# Mutating a nanobody against a phage gp6-like head-tail connector protein

Target, a phage gp6-like head-tail connector protein: MDEHKLLKPFKERMRVFHDLDDDNLSLILKSSESALKGLLGFDLMDYESGKELIMERSRYVFNDCLELFYDSFKNEIARLAIEEMEREYESKNDSTI

Starting nanobody, numbered sequentially along the chain: QVQLVESGGALVQPGGSLRLSCAASGFTISKSVLRWYRQAPGKEREWVAGIRLTIDVTSYEDSVKGRFTISRDDARNTVYLQMNSLKPEDTAVYYCAKTEHRSARGFYLYWGQGTQVTVSS

All structures and effects on binding described here were predicted by computer, and none was measured in a laboratory.

## Step 1: Positions 35, 105 and 109

Mutating the nanobody's arginine 35 to leucine in CDR1, with arginine 105 to glutamate and leucine 109 to glutamine in CDR3, was predicted to be deleterious. Neither this variant nor the starting design could be placed reliably on the target, so contacts could not explain the difference. The starting design remained the baseline.

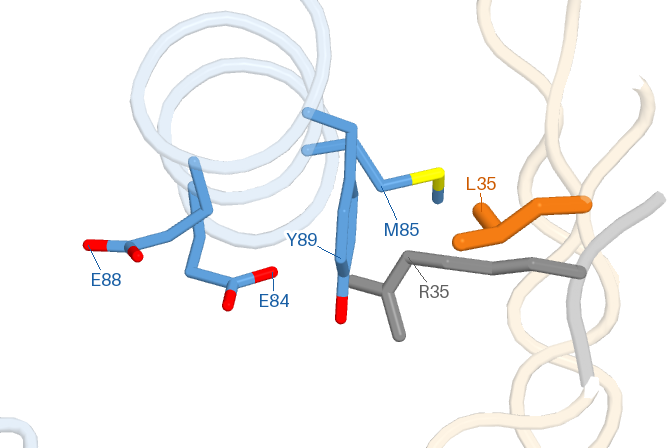
Arginine 35 to leucine, with the old side chain gray, the new one orange, and target Glu84, Met85, Glu88 and Tyr89 blue. The close-ups each come from a single predicted structure, whose polar contacts are dashed; the text goes by what most predictions agree on, which may be fewer bonds.

## Step 2: Positions 55, 57 and 59

A CDR2 variant combining isoleucine 55 to phenylalanine, valine 57 to tyrosine and serine 59 to asparagine underperformed the baseline in silico. Its placement was also uncertain, leaving no contacts to interpret, and it was dropped.

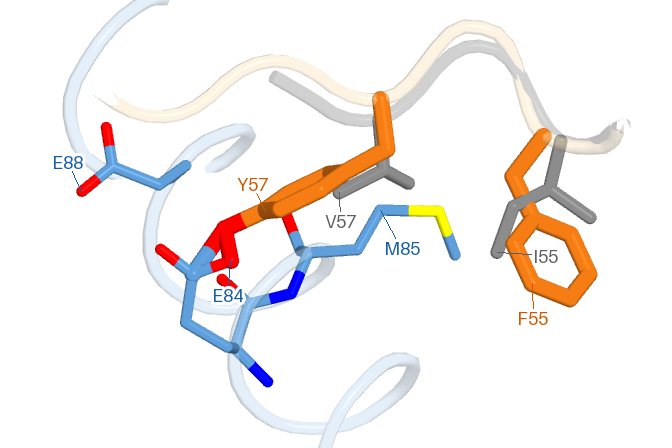
Valine 57 to tyrosine and isoleucine 55 to phenylalanine near target Glu84, Met85 and Glu88, with the old binder overlaid on the new pose.

## Step 3: Position 55

Predicted binding was reduced by isoleucine 55 to lysine. A positive charge replaced a hydrophobic CDR2 side chain, but no dependable complex showed why that mattered. Ile55 stayed.

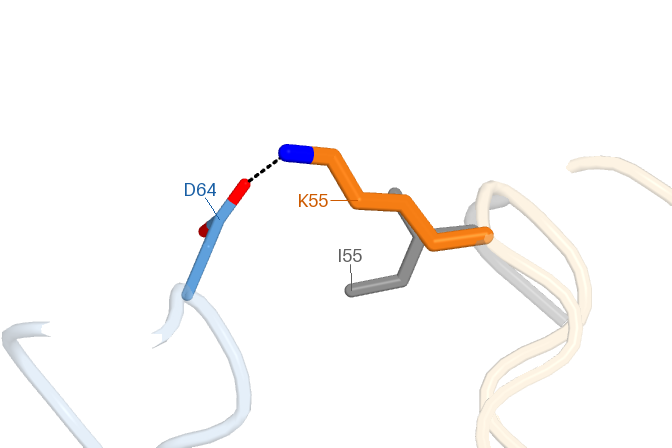
Isoleucine 55 to lysine near target Asp64, with the old binder overlaid on the new pose.

## Step 4: Position 57

Valine 57 to phenylalanine in CDR2 was predicted to be harmful. The binding mode remained unresolved, so the cost of the larger side chain went unexplained. Val57 was retained.

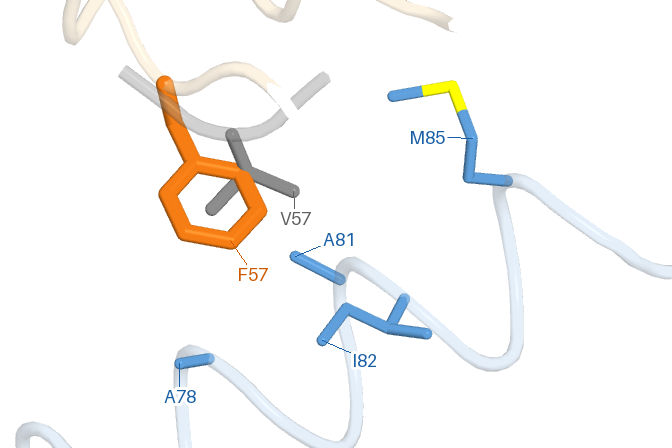
Valine 57 to phenylalanine with target Ala78, Ala81, Ile82 and Met85.

## Step 5: Position 107

With phenylalanine 107 to arginine in CDR3, predicted binding was improved, and a well-defined complex emerged. Arg107 formed a salt bridge with target Asp46, rested against target Tyr89 and shared a backbone hydrogen bond with target Glu90.

Arginine can pair with a carboxylate where phenylalanine cannot, which probably suited this acidic surface despite the like charge of target Arg87 nearby. The variant became the baseline.

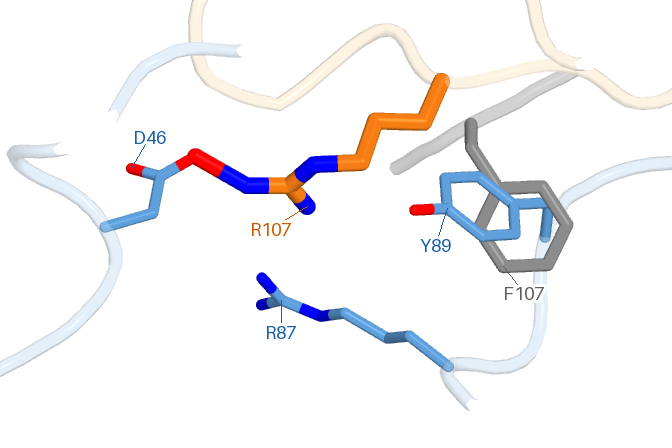
Phenylalanine 107 to arginine near target Asp46, Arg87 and Tyr89, with the old binder overlaid on the new pose.

## Step 6: Positions 59 and 109

Serine 59 to tryptophan in CDR2, with leucine 109 to lysine in CDR3, was predicted to be strongly deleterious. Ser59 had touched target Ile82 and hydrogen-bonded to target Glu86. Leu109 had leaned on target Tyr89, its backbone bonding with those of target Glu90 and Lys92.

The variant lost its defined placement and was discarded. Tryptophan may have been too large for the serine's site, though either mutation could have been responsible.

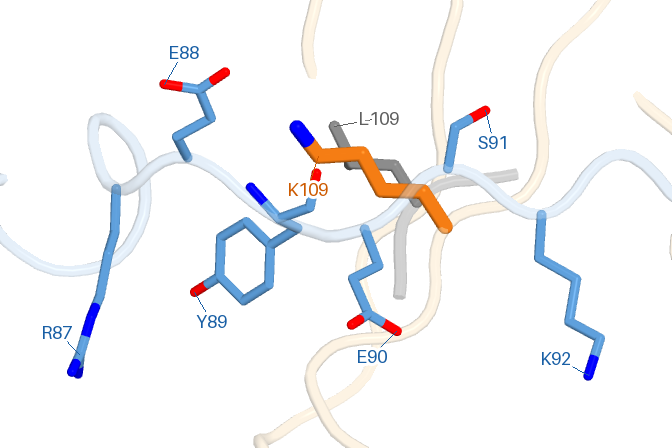
Leucine 109 to lysine beside target Arg87 through Lys92, with the variant overlaid on the earlier pose.

## Step 7: Positions 33 and 101

Pairing valine 33 to isoleucine in CDR1 with histidine 101 to tyrosine in CDR3 greatly reduced predicted binding. Val33 had contacted target Met85, while His101 had met target Phe42 and Tyr89 and hydrogen-bonded to target Glu84.

Both replacements added bulk, but without a reliable complex, crowding was only a possible cause. The baseline stood.

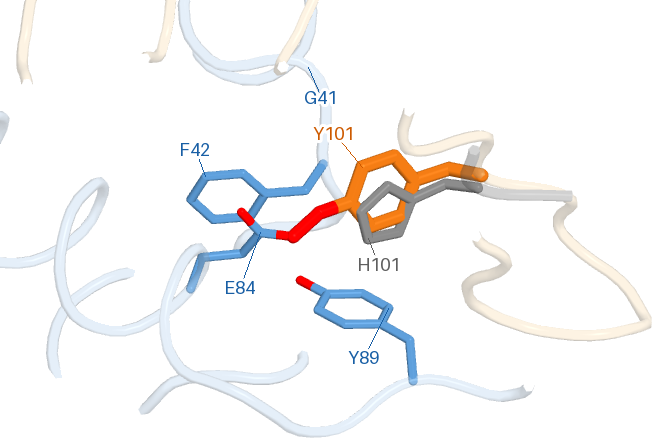
Histidine 101 to tyrosine with target Gly41, Phe42, Glu84 and Tyr89.

## Step 8: Position 33

Valine 33 to alanine was predicted to be neutral. The shorter side chain gave up the contact with target Met85, suggesting that this contact contributed little. The baseline kept Val33.

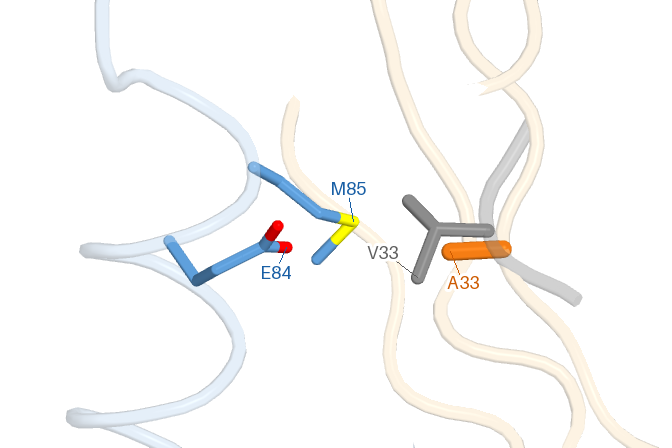
Valine 33 to alanine with target Glu84 and Met85.

## Step 9: Positions 52 and 101

Arginine 52 to isoleucine in CDR2, together with histidine 101 to tyrosine, underperformed by a wide margin in silico. Arg52 had lain against target Leu40, Phe42 and Met85, hydrogen-bonded to the Leu40 backbone and formed a salt bridge with target Glu84.

Isoleucine's side chain can make neither polar interaction, which may explain why the placement became uncertain, although Tyr101 could also have contributed. Neither mutation was kept.

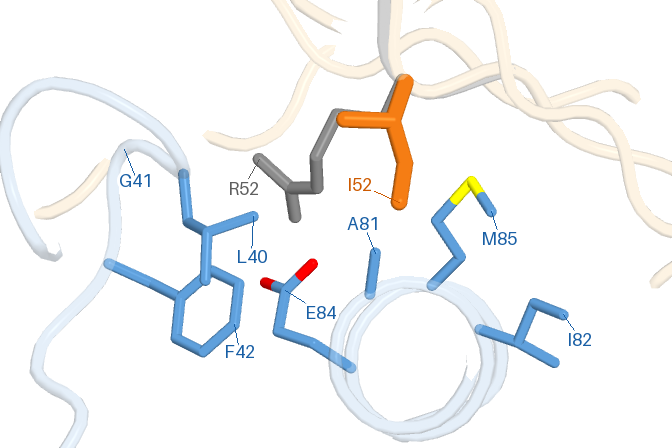
Arginine 52 to isoleucine near target Leu40, Phe42, Glu84 and Met85, with the variant overlaid on the earlier pose.

## Step 10: Positions 50 and 52

Glycine 50 to isoleucine and arginine 52 to tryptophan, both in CDR2, were together predicted to be very harmful. Gly50 had only grazed target Met85, which the binder's Arg52 also contacted. Two bulky hydrophobic groups may have overfilled this space while sacrificing the arginine's salt bridge. No trustworthy complex remained, and the pair was rejected.

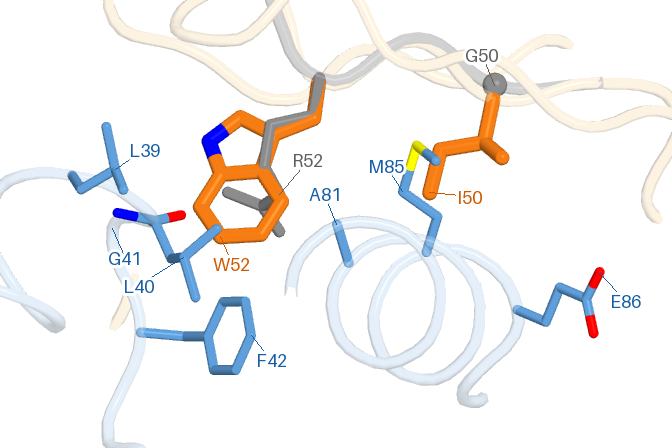
Arginine 52 to tryptophan and glycine 50 to isoleucine near target Leu40, Phe42 and Met85, with the variant overlaid on the earlier pose.

## Step 11: Positions 33, 52 and 102

Valine 33 to isoleucine, arginine 52 to asparagine and, in CDR3, arginine 102 to serine together greatly improved predicted binding. Ile33 and Asn52 both touched target Met85. Asn52 lost the salt bridge to target Glu84 but preserved the hydrogen bond to the target's Leu40 backbone. Position 102 had no consistent partner before or after.

Framework Trp47 gained a hydrogen bond to the target's Met85 backbone. The binder's Thr54 lost its bond to the target's Leu39 backbone, and its Leu109 and Tyr110 lost contacts with target Lys92.

A compact polar residue thus seemed sufficient at position 52, although no single mutation could be credited. All three entered the baseline.

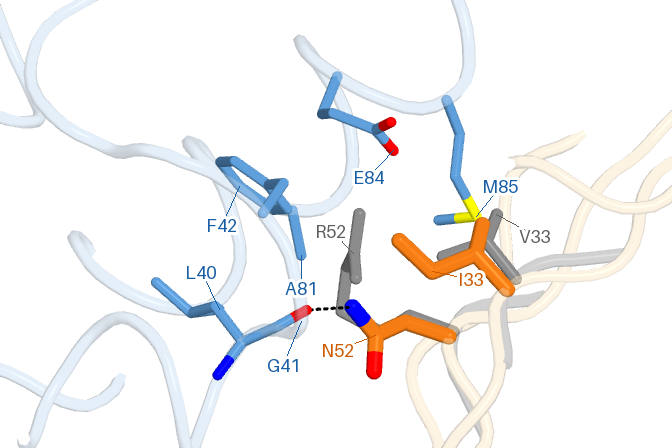
Arginine 52 to asparagine and valine 33 to isoleucine with target Leu40, Phe42, Glu84 and Met85.

## Step 12: Positions 101 and 109

Histidine 101 to tyrosine with leucine 109 to aspartate was predicted to be beneficial. Like the histidine, Tyr101 touched target Phe42 and hydrogen-bonded to target Glu84, but it traded contact with target Gly41 for packing against Glu84. Asp109 gave up the leucine's contacts with target Tyr89 and Glu90.

The nanobody shifted, and target Glu88 gained a salt bridge from binder Arg35, plus a hydrogen bond and packing from framework Tyr37. Arg35 lost its contacts with target Tyr89 and the Met85 backbone, and binder Ile33 left Met85.

Better engagement of Glu88 plausibly outweighed these losses. Tyr101 had appeared in two much poorer variants, so its effect may depend on the surrounding residues. Both mutations were carried forward.

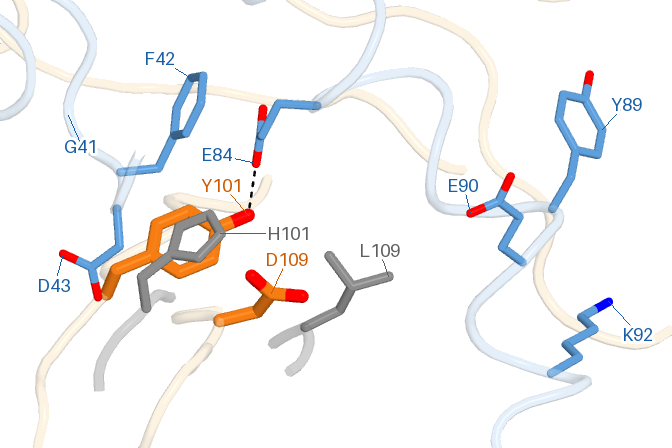
Histidine 101 to tyrosine and leucine 109 to aspartate with target Phe42, Glu84, Tyr89 and Glu90.

## Step 13: Position 107

Arginine 107 to isoleucine underperformed the new baseline in silico. By now Arg107 formed a salt bridge with target Glu88, whereas Ile107 settled against target Tyr89. The nanobody moved, and its Arg35 and Tyr37 also lost Glu88, suggesting that Arg107 helped hold this polar cluster together. The arginine stayed.

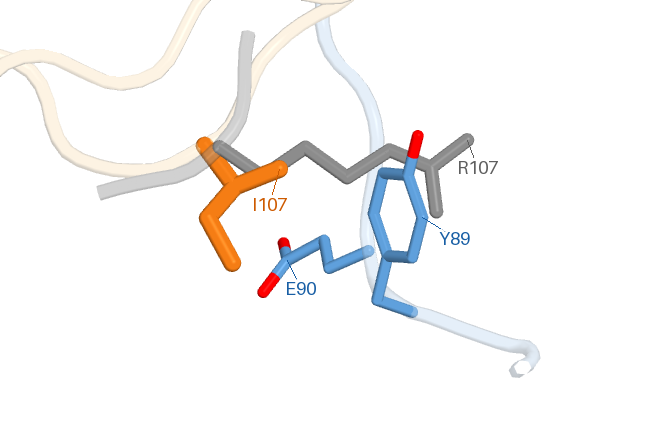
Arginine 107 to isoleucine near target Tyr89 and Glu90, with the old binder overlaid on the new pose.

## Step 14: Positions 54 and 57

When threonine 54 to phenylalanine was combined with valine 57 to phenylalanine in CDR2, predicted binding was sharply reduced. Thr54 had sat against target Leu39, and Val57 against target Ala78, Ala81 and Ile82.

The variant could not be placed reliably and was dropped. This helical surface is hydrophobic, but it perhaps lacked room for aromatic rings, consistent with Phe57 alone in step 4.

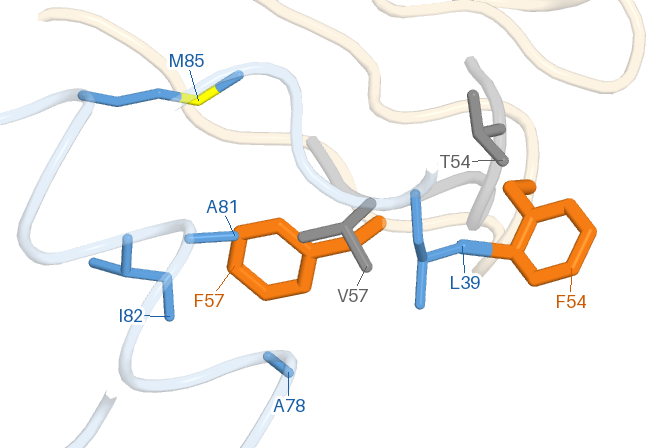
Valine 57 to phenylalanine and threonine 54 to phenylalanine with target Leu39, Ala78, Ala81 and Ile82.

## Step 15: Positions 51 and 107

Isoleucine 51 to methionine in CDR2, with arginine 107 to lysine, was predicted to be deleterious. Either residue at position 51 merely brushed target Met85. Lys107 kept the salt bridge to target Glu88, yet that glutamate lost its salt bridge with binder Arg35, its hydrogen bond with Tyr37 and its packing with Trp47.

Arginine's broad guanidinium group may support this arrangement better than lysine's amine, although Met51 could not be ruled out. The baseline was unchanged.

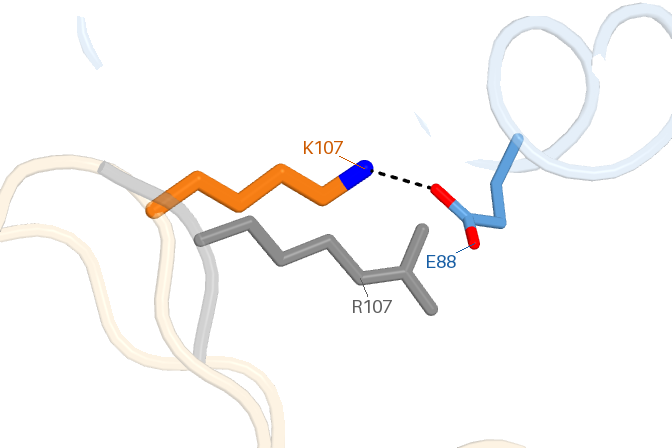
Arginine 107 to lysine with target Glu88.

## Step 16: Positions 35 and 101

Arginine 35 to leucine with tyrosine 101 to phenylalanine severely underperformed in silico. Arg35 had formed salt bridges with target Glu84 and Glu88 and a hydrogen bond to the Glu84 backbone. Tyr101 had also hydrogen-bonded to Glu84.

Removing both the charge and the hydroxyl probably deprived these glutamates of partners. The complex became poorly defined, and neither mutation was kept.

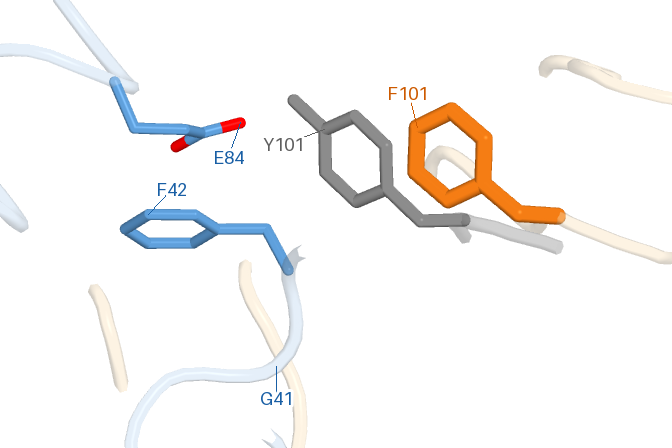
Tyrosine 101 to phenylalanine near target Gly41, Phe42 and Glu84, with the variant overlaid on the earlier pose.

## The final design

The best design came from step 12 and far outperformed the start in silico, with a confidently modelled interface. It carried Ile33, Asn52, Tyr101, Ser102, Arg107 and Asp109.

Final sequence: QVQLVESGGALVQPGGSLRLSCAASGFTISKSILRWYRQAPGKEREWVAGINLTIDVTSYEDSVKGRFTISRDDARNTVYLQMNSLKPEDTAVYYCAKTEYSSARGRYDYWGQGTQVTVSS

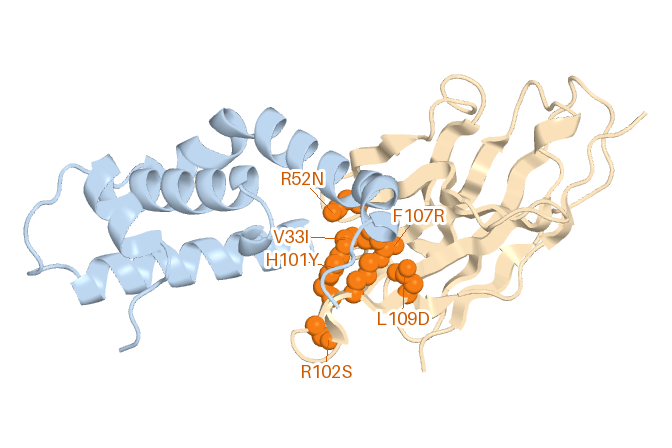
The final complex, with the target pale blue, the binder pale orange and side chains that differ from the start as orange spheres.

## What the predictions favored

The predictions favored positive charges and hydrogen-bond donors around target Glu84 and Glu88. The binder's Arg35 bridged both, its Tyr101 bonded to Glu84, and its Tyr37 and Arg107 engaged Glu88. Arg107 had the clearest support, outperforming both phenylalanine and isoleucine in single-mutation comparisons.

Along the target's hydrophobic surface, they favored modest CDR2 side chains. Thr54 and Ile55 met target Leu39, with Ile55 also reaching target Leu40 and Ile77, and Val57 covered target Ala78, Ala81 and Ile82. The small, polar Asn52 and Ser59 bonded to the target's Leu40 backbone and Glu86, respectively, while framework Trp47 lay against target Met85 and Glu88.

They disfavored bulky aromatics in CDR2, lysine at position 55, and hydrophobic replacements for the glutamates' partners. Much of this evidence came from combined mutations, and Ile33 and Tyr101 showed that a residue discarded in one combination could belong to a better predicted design in another.